The starting design was a nanobody that sat on a mostly helical face of the polar-differentiation response regulator DivK from Gammaproteobacteria. Every structure and outcome here was computed, and none rests on a binding measurement.

Target: MYRKPWKRHYLSPGETAEILKVTPASLRGWTRKGILRAETTRGGHRRFPVSEVIRLARIKGLDVESSLLMSFRLLIIDSDIESCMALQKSLSSFAGVSKVRVAHDGFTAGCLVTQFHPDVILLDLNVPGIDSAQICSFIKRDHQTKFIRVIAMCRNCSKKLQKQIVNLGAEVCFSKPLPLNSLKQALGLEDLDD

Starting nanobody: EVQLVESGGGLVQPGGSLRLSCAASGRTIGSYTMGWYRQAPGKGRELVAGILGFSDITGYADSVKGRFTISRDNAKNTLYLQMNSLRPEDTAVYYCAFLYYDEDDESGEVPYYWGQGTLVTVSS

This is the structural model for those sequences.
Amino acid sequence: MYRKPWKRHYLSPGETAEILKVTPASLRGWTRKGILRAETTRGGHRRFPVSEVIRLARIKGLDVESSLLMSFRLLIIDSDIESCMALQKSLSSFAGVSKVRVAHDGFTAGCLVTQFHPDVILLDLNVPGIDSAQICSFIKRDHQTKFIRVIAMCRNCSKKLQKQIVNLGAEVCFSKPLPLNSLKQALGLEDLDD
Amino acid sequence: EVQLVESGGGLVQPGGSLRLSCAASGRTIGSYTMGWYRQAPGKGRELVAGILGFSDITGYADSVKGRFTISRDNAKNTLYLQMNSLRPEDTAVYYCAFLYYDEDDESGEVPYYWGQGTLVTVSS
């Protein structure tokens, strides 16, 4: 399935400070003074529109580094701790992936959806205590999270389950163990290695 | 420095009700993911009920669905657990927890911040 190239909409405070070559304290001061516009998520964390960061970087005469603007933050939601550690390590080595975080239960996942600012979620369908369909549906319907890409995974994926989760907004559902080359292709990262 | 203080535990007969409270200080709780956990003697802590900070979506362990209700009152900075139709297997120390993510912590761990717990005993 062909997918359009994906771009980032928001940056975290840390990413913004790095691009603008400032301390977090200066960044907070600029936001208070109206020099740089920020938004606050429902979780109380600041995020910065990419257009605002680029605008201010250009005013300051800074070269805008496109790797951070074109790389993404990845959240793995999966209760299998050891396999998640291995997957996190593998994904952290991909060109085009800037940060990888893991949630092993629904509460950690709920925290990280808003506070980690993920661009992509790898969602295991068999996490105890999580209704994966409900989480996927909420993410894709909510104004603040609908731009987050969702890629599902499961060990025993029936075709019916795969169709169900895709109908709720997931891009694709992979059978575990994840085929890393196919995952790279789904993420749009195969060209970055060249 | 967040402090969480649970209250409302006690001895109750099977079929009875209790309401647990978790008063928070040091931070406003209204946007955080929070939950109630319990620990029976000789067992690990298990999630009972939670409320997600970004949406107020609630979730429950299967063993308590339909009997327990989690809620919060942002004006009082307090999380609640209404427990109905209590059973002997609900006997445990109940803990309030909230989750905080620190972007600057390179480990990426999301530590739990716990209260001291309140004992619930369900016996005839």

Numbering runs sequentially along each chain, with no antibody scheme. The binder's T33, Y37, L47, L52 and L99 gathered around target F107. In CDR2, F54 lay against target G110, V113, T114 and F138, while S55 touched F138 and I57 touched Q134. In CDR3, Y101 rested on target L112, Q115 and F116 and hydrogen-bonded to R101, and E103 formed salt bridges with target R73 and K99. Every swap below is in the binder, and each mutant was built on the running best and compared with it.

G50D/I51M/S55Y sharply reduced predicted binding. In CDR2, G50 and I51 had only grazed target F107, and S55 had rested on F138. The mutant could not be placed with confidence, so there were no new contacts to read. A carboxylate beside an aromatic patch is a plausible liability, but any of the swaps could have contributed.

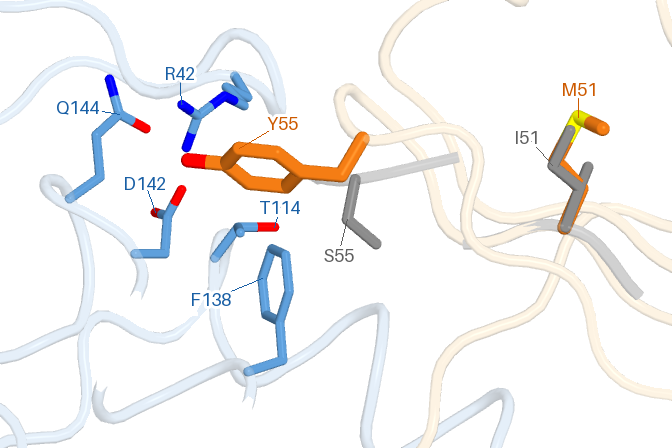
S55Y and I51M are laid onto the earlier pose near target R42, T114, F138 and D142, with old side chains gray, new ones orange and target residues blue. Each close-up shows one of several predicted models, with close polar atoms joined by dashes; the text counts only contacts that most of the models share.

G50Y/G53A/S55T was strongly disfavored by the calculation and also yielded no reliable pose. G50 had been at the edge of target F107, G53 at the edge of R42, and S55 against F138. Glycine fits tight spaces and allows unusual backbone angles, so replacing a pair of them may have distorted CDR2.

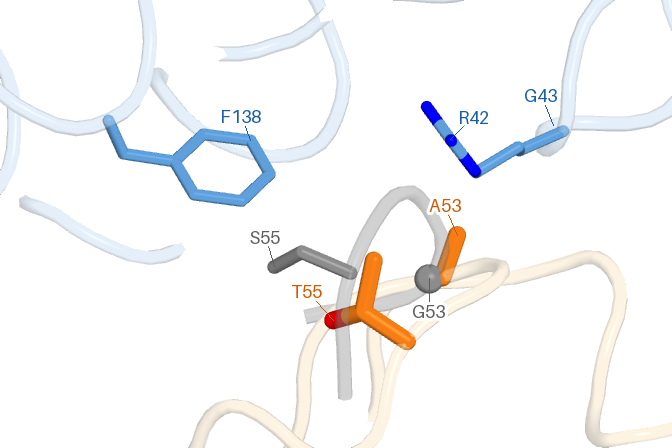
S55T and G53A are overlaid on the earlier pose beside target R42, G43 and F138.

With G53A/Y101M, predicted binding fell steeply, and the placement was again uncertain. The binder's Y101 had covered target L112, Q115 and F116 and hydrogen-bonded to R101. Methionine offers neither the ring nor the hydroxyl, which could explain the loss, although the recurring G53A was also a suspect.

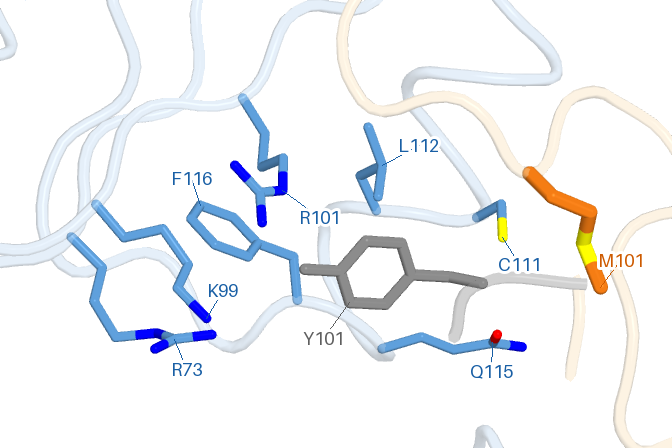
Y101M is shown on the earlier pose among target R101, L112, Q115 and F116.

The calculation heavily disfavored T33P/G50D/I57T, for which no dependable pose emerged. T33 in CDR1 had touched target F107 and C111, and I57 had touched Q134. Proline removes a backbone NH, threonine shortens the side chain at 57, and G50D again put a charge near F107. Their effects could not be separated.

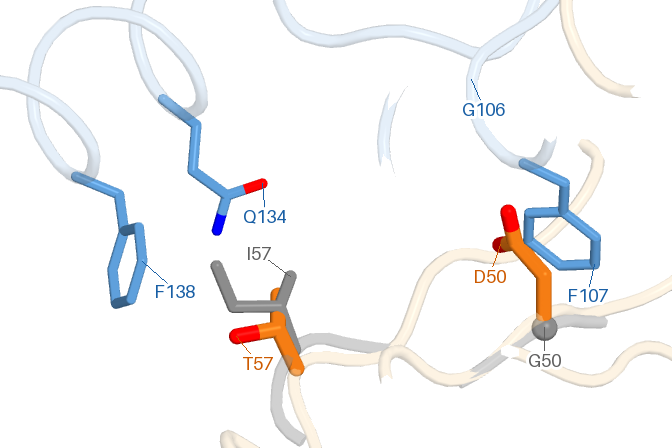
I57T and G50D are laid onto the earlier pose near target G106, F107, Q134 and F138.

Y32T/G108V greatly reduced predicted binding and left the docking unresolved. The binder's Y32 had only brushed target Q115, and its G108 in CDR3 had only brushed target R101. Such faint contacts did not explain the result, though a change in loop shape might.

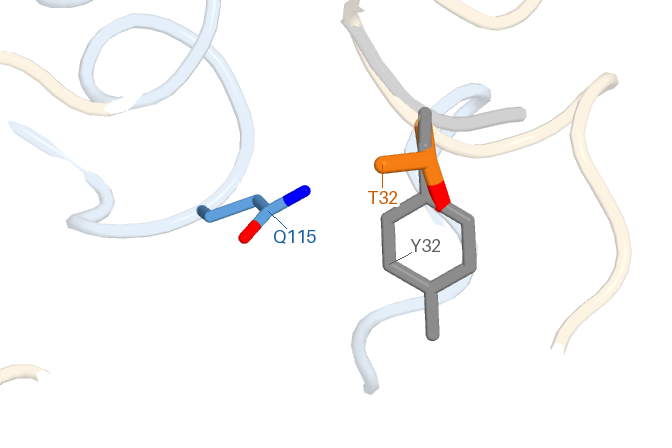
Y32T is overlaid on the earlier pose next to target Q115.

I51D/I57L/G59I greatly improved predicted binding, and all three swaps went into the running best. G59 had made no steady contact, whereas I59 reached target G106 and F107. L57 kept the contact with Q134 and added F138, and D51 had no lasting contact with the target. The likeliest reading was that CDR2 now covered more nonpolar surface around these phenylalanines.

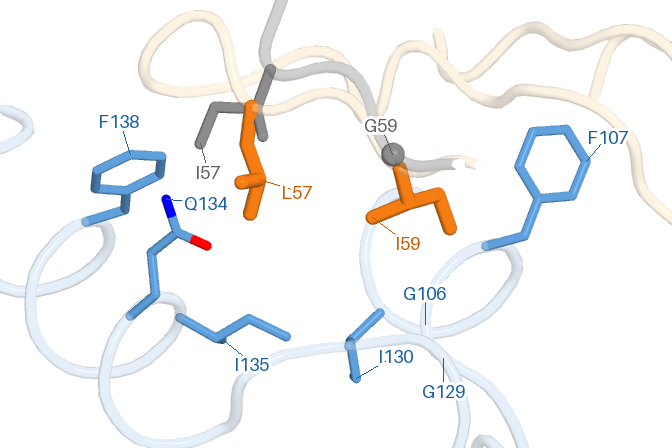
I57L and G59I are shown with target G106, F107, Q134, I135 and F138.

Predicted binding was essentially unchanged by S31G/L57I/Y100N, so the running best stayed. G31 only skimmed target R42, where serine had packed, and I57 kept F138 but lost Q134. Position 100 in CDR3 was marginal to the interface with either residue. Unless the effects cancelled, these positions had some latitude.

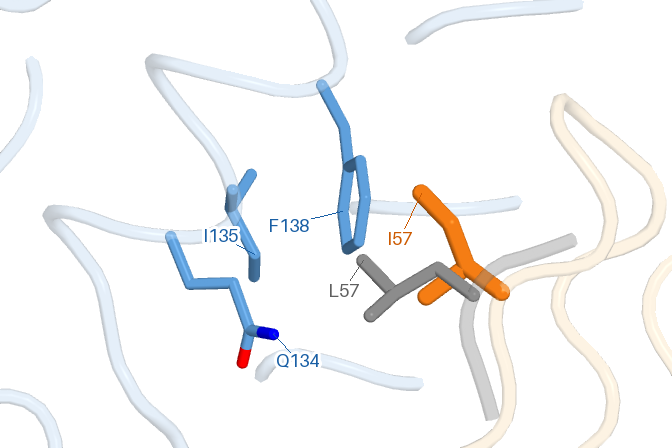
L57I is shown beside target Q134, I135 and F138.

L52I/L99M reduced predicted binding. Both positions still touched target F107, with I52 adding G110 and M99 keeping C111 and adding T108. Elsewhere, the binder's V110 lost target C111. The contacts gave no clear explanation, though the leucines may simply have fitted around F107 better.

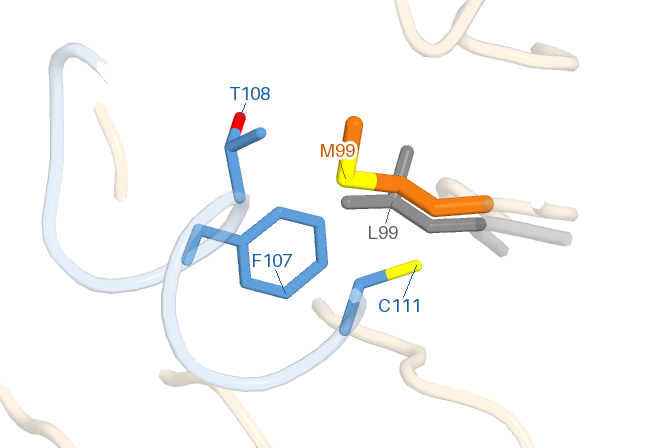
L99M is shown against target F107, T108 and C111.

S55G/I59G/Y100D was disfavored by the calculation. In the running best, S55 had packed on target F138 and hydrogen-bonded to its backbone and to D142, while G55 only grazed F138. G59 gave up target G106 and F107, and D100 stayed peripheral. With CDR2 losing contacts at separate sites, the cost could not be assigned to one swap.

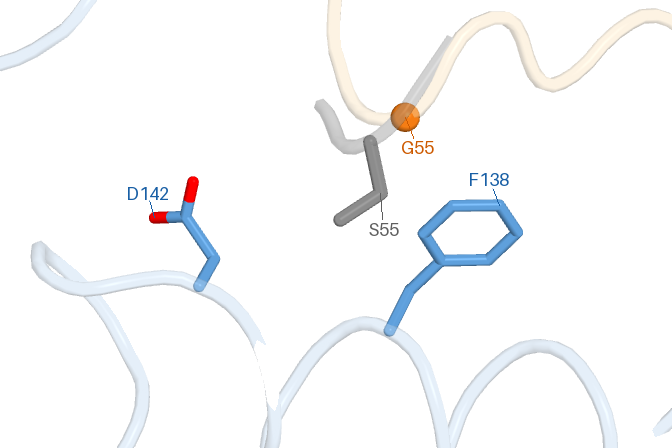
S55G is shown near target F138 and D142.

For F54G/L57I/E109V, predicted binding dropped sharply and no pose could be trusted. F54 had filled a largely nonpolar patch formed by target V113, T114, F138 and I139. L57I had appeared in a neutral mutant, and the binder's E109 had no steady contact, so losing the ring was the most likely cause.

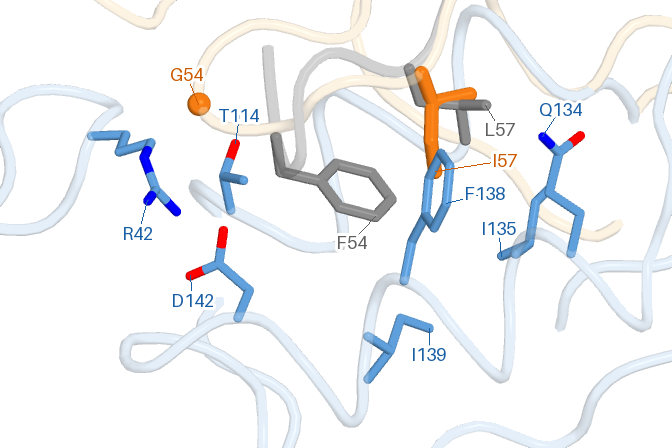
F54G and L57I are laid onto the earlier pose by target T114, Q134, F138 and I139.

F54D/S55Y also reduced predicted binding by a large margin. D54 touched target R42 and T114 but no longer reached V113, F138 or I139. Y55 spread over V113, T114, F138 and T145, without the hydrogen bonds serine had made. A neighboring ring apparently could not make up for putting a charge in place of F54.

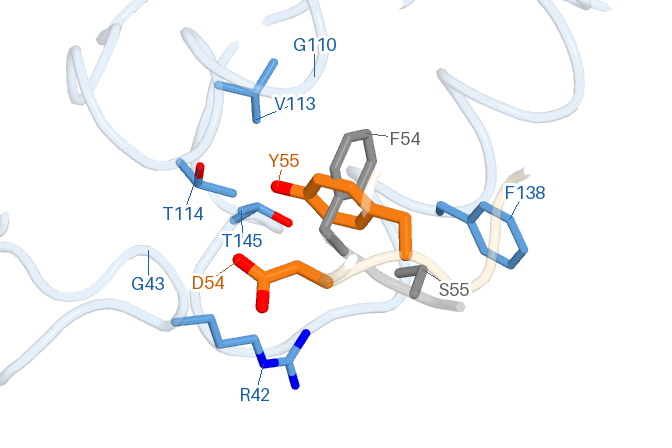
F54D and S55Y are shown with target R42, V113, T114, F138 and T145.

T33W/E103Q/D105Q was strongly disfavored in the calculation. W33 kept target F107 and C111 and added G110, but lost threonine's hydrogen bond to the C111 backbone. Q103 hydrogen-bonded to target H117 and the Q115 backbone but gave up the salt bridges to R73 and K99, while Q105 made a backbone hydrogen bond to target R101. Removing negative charge beside this basic patch probably hurt, and the bulk at 33 may have too.

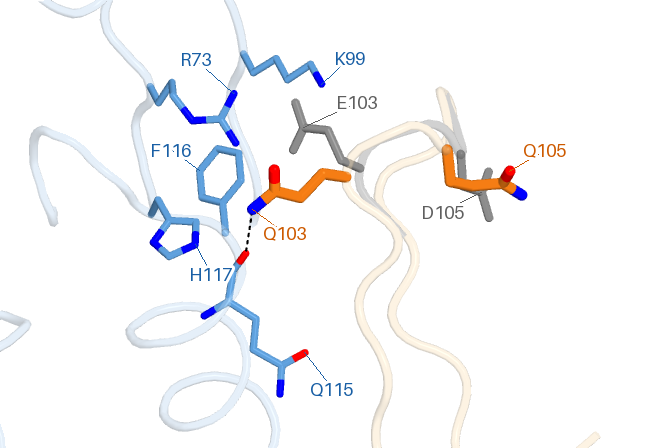
E103Q and D105Q are shown near target R73, K99, Q115 and H117.

Predicted binding improved with S31T/P111Y, and both swaps were carried forward. S31 had packed on target R42, and T31 did so while also hydrogen-bonding to its backbone. The binder's position 111 made no steady contact before or after. The hydrogen bond was the visible gain, but replacing proline might also have helped CDR3 settle.

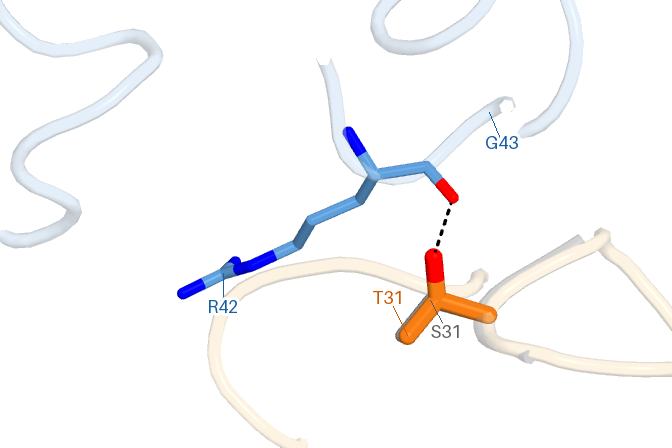
S31T is shown beside target R42 and G43.

L99R/Y101W cut predicted binding severely, leaving no convincing pose. The binder's L99 had lain on target F107, T108 and C111, an uncharged surface poorly suited to arginine. Tryptophan at 101 was larger than tyrosine and lacked the hydroxyl available to target R101. Either swap could have disrupted the fit.

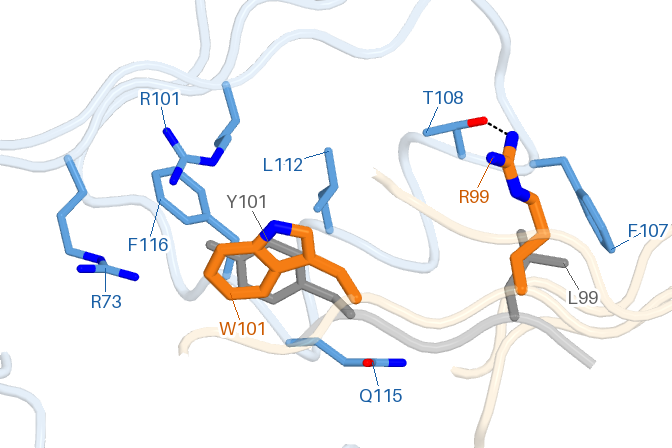
Y101W and L99R are shown with target R101, F107, T108, L112, Q115 and F116.

D51I/S55G/Y100G was favored by the calculation and became the running best, restoring the original I51. G55 lost target F138 but kept a backbone hydrogen bond to D142, and positions 51 and 100 contributed little directly. Elsewhere, the backbone of T31 gained hydrogen bonds to target T114 and Q115, and T33 gained one to the backbone of target G110. The binder's Y101 lost its backbone bond to Q115, and its Y112 left target F107 and T108.

This suggested that the loops had reseated, with CDR1 closer to the helix. It also made S55G a less likely cause of the earlier S55G/I59G/Y100D result.

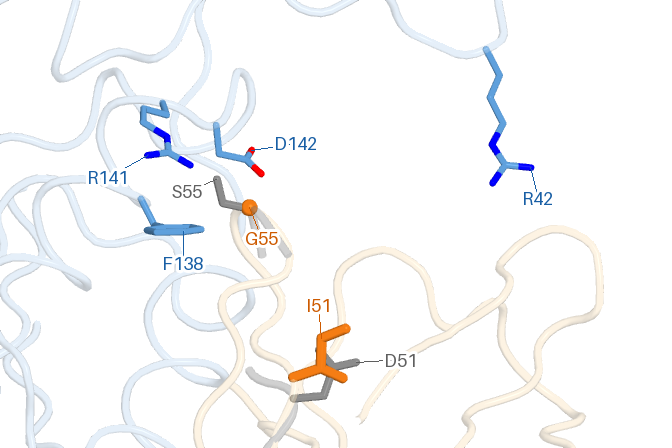
S55G and D51I are shown with target R42, F138, R141 and D142.

G55F/V110Q reduced predicted binding. F55 touched a broad stretch of the target, including V113, F138, I139 and T145, but the backbone hydrogen bond to D142 disappeared, as did those from T31 to T114 and Q115. In CDR3, Q110 kept target T108 and L112 but lost C111. The added ring may have shifted the loops, and glutamine may have suited that nonpolar spot less well than valine.

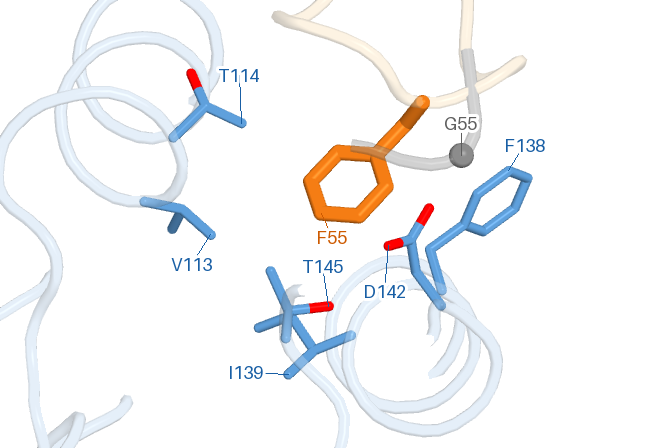
G55F is shown against target V113, T114, F138, I139, D142 and T145.

The calculation disfavored Y32T/G35V/G55W. T32 hydrogen-bonded to target Q115, where tyrosine had packed, and V35 made fuller contact with F107 than glycine had. W55 covered target V113, F138, I139 and D142 but lost the backbone hydrogen bond. T31 lost its bond to Q115, and T33 lost its packing on C111 and traded its bond to the G110 backbone for one to that of F107. Once again, added bulk came with a disturbed CDR1.

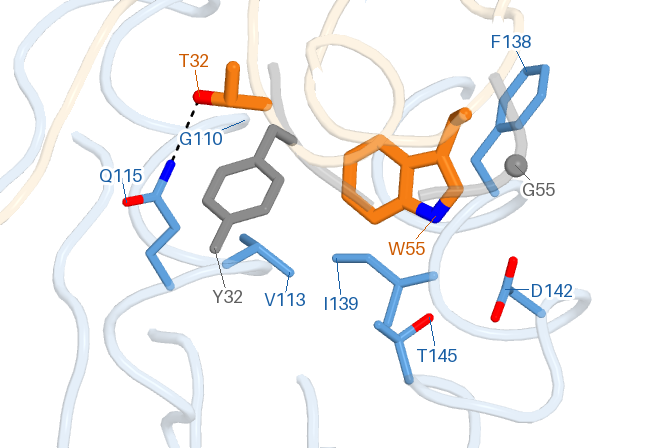
G55W and Y32T are shown with target V113, Q115, F138, I139 and D142.

Reverting with L57I/I59G reduced predicted binding. I57 touched target Q134, I135 and F138 just as leucine had, but G59 lost F107. The binder's F54 also lost target D142, and its L99 lost target T108. Given the earlier neutral mutant containing L57I, this pointed to I59 as the more valuable residue, although neither swap was tested alone.

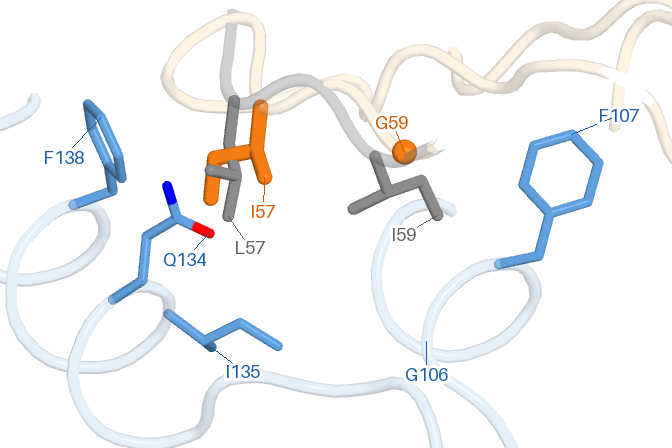
L57I and I59G are shown near target G106, F107, Q134, I135 and F138.

The best design overall was S31T/S55G/I57L/G59I/Y100G/P111Y. Its predicted binding was greatly improved over the start, and its modelled interface was confident.

Final nanobody: EVQLVESGGGLVQPGGSLRLSCAASGRTIGTYTMGWYRQAPGKGRELVAGILGFGDLTIYADSVKGRFTISRDNAKNTLYLQMNSLRPEDTAVYYCAFLGYDEDDESGEVYYYWGQGTLVTVSS

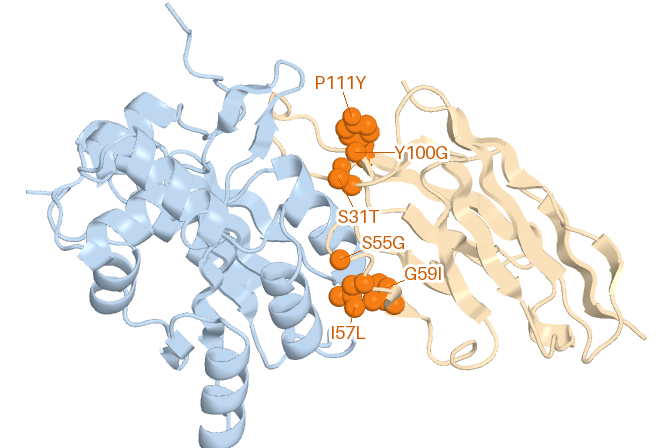
The whole final complex is shown with the target pale blue, the binder pale orange and side chains that differ from the start as orange spheres.

Taken together, the predictions favored a binder that enclosed target F107 with nonpolar side chains: leucines at 52 and 99, framework Y37 and L47, and isoleucine at 59. They favored phenylalanine at 54 on the patch around target V113, F138 and I139, with leucine or perhaps isoleucine at 57 beside it. In CDR3, the preferred design kept tyrosine at 101 against target L112, Q115 and F116, valine at 110 on target T108, C111 and L112, and glutamate at 103 facing target R73 and K99. Small residues completed the fit, with threonines at 31 and 33 hydrogen-bonding to the helix and glycine at 55 bonding through its backbone to D142.

The predictions disfavored mutants with aromatic rings at binder position 55, charges at 54 or 99, a neutral residue at 103, or replacements for T33, Y101 or the glycines at 50 and 53. Because swaps always came in groups, these preferences remain inferences. The recurring pattern was that extra contacts were not enough, and the calculation favored filling open nonpolar surface while keeping the hydrogen bonds and salt bridges around it.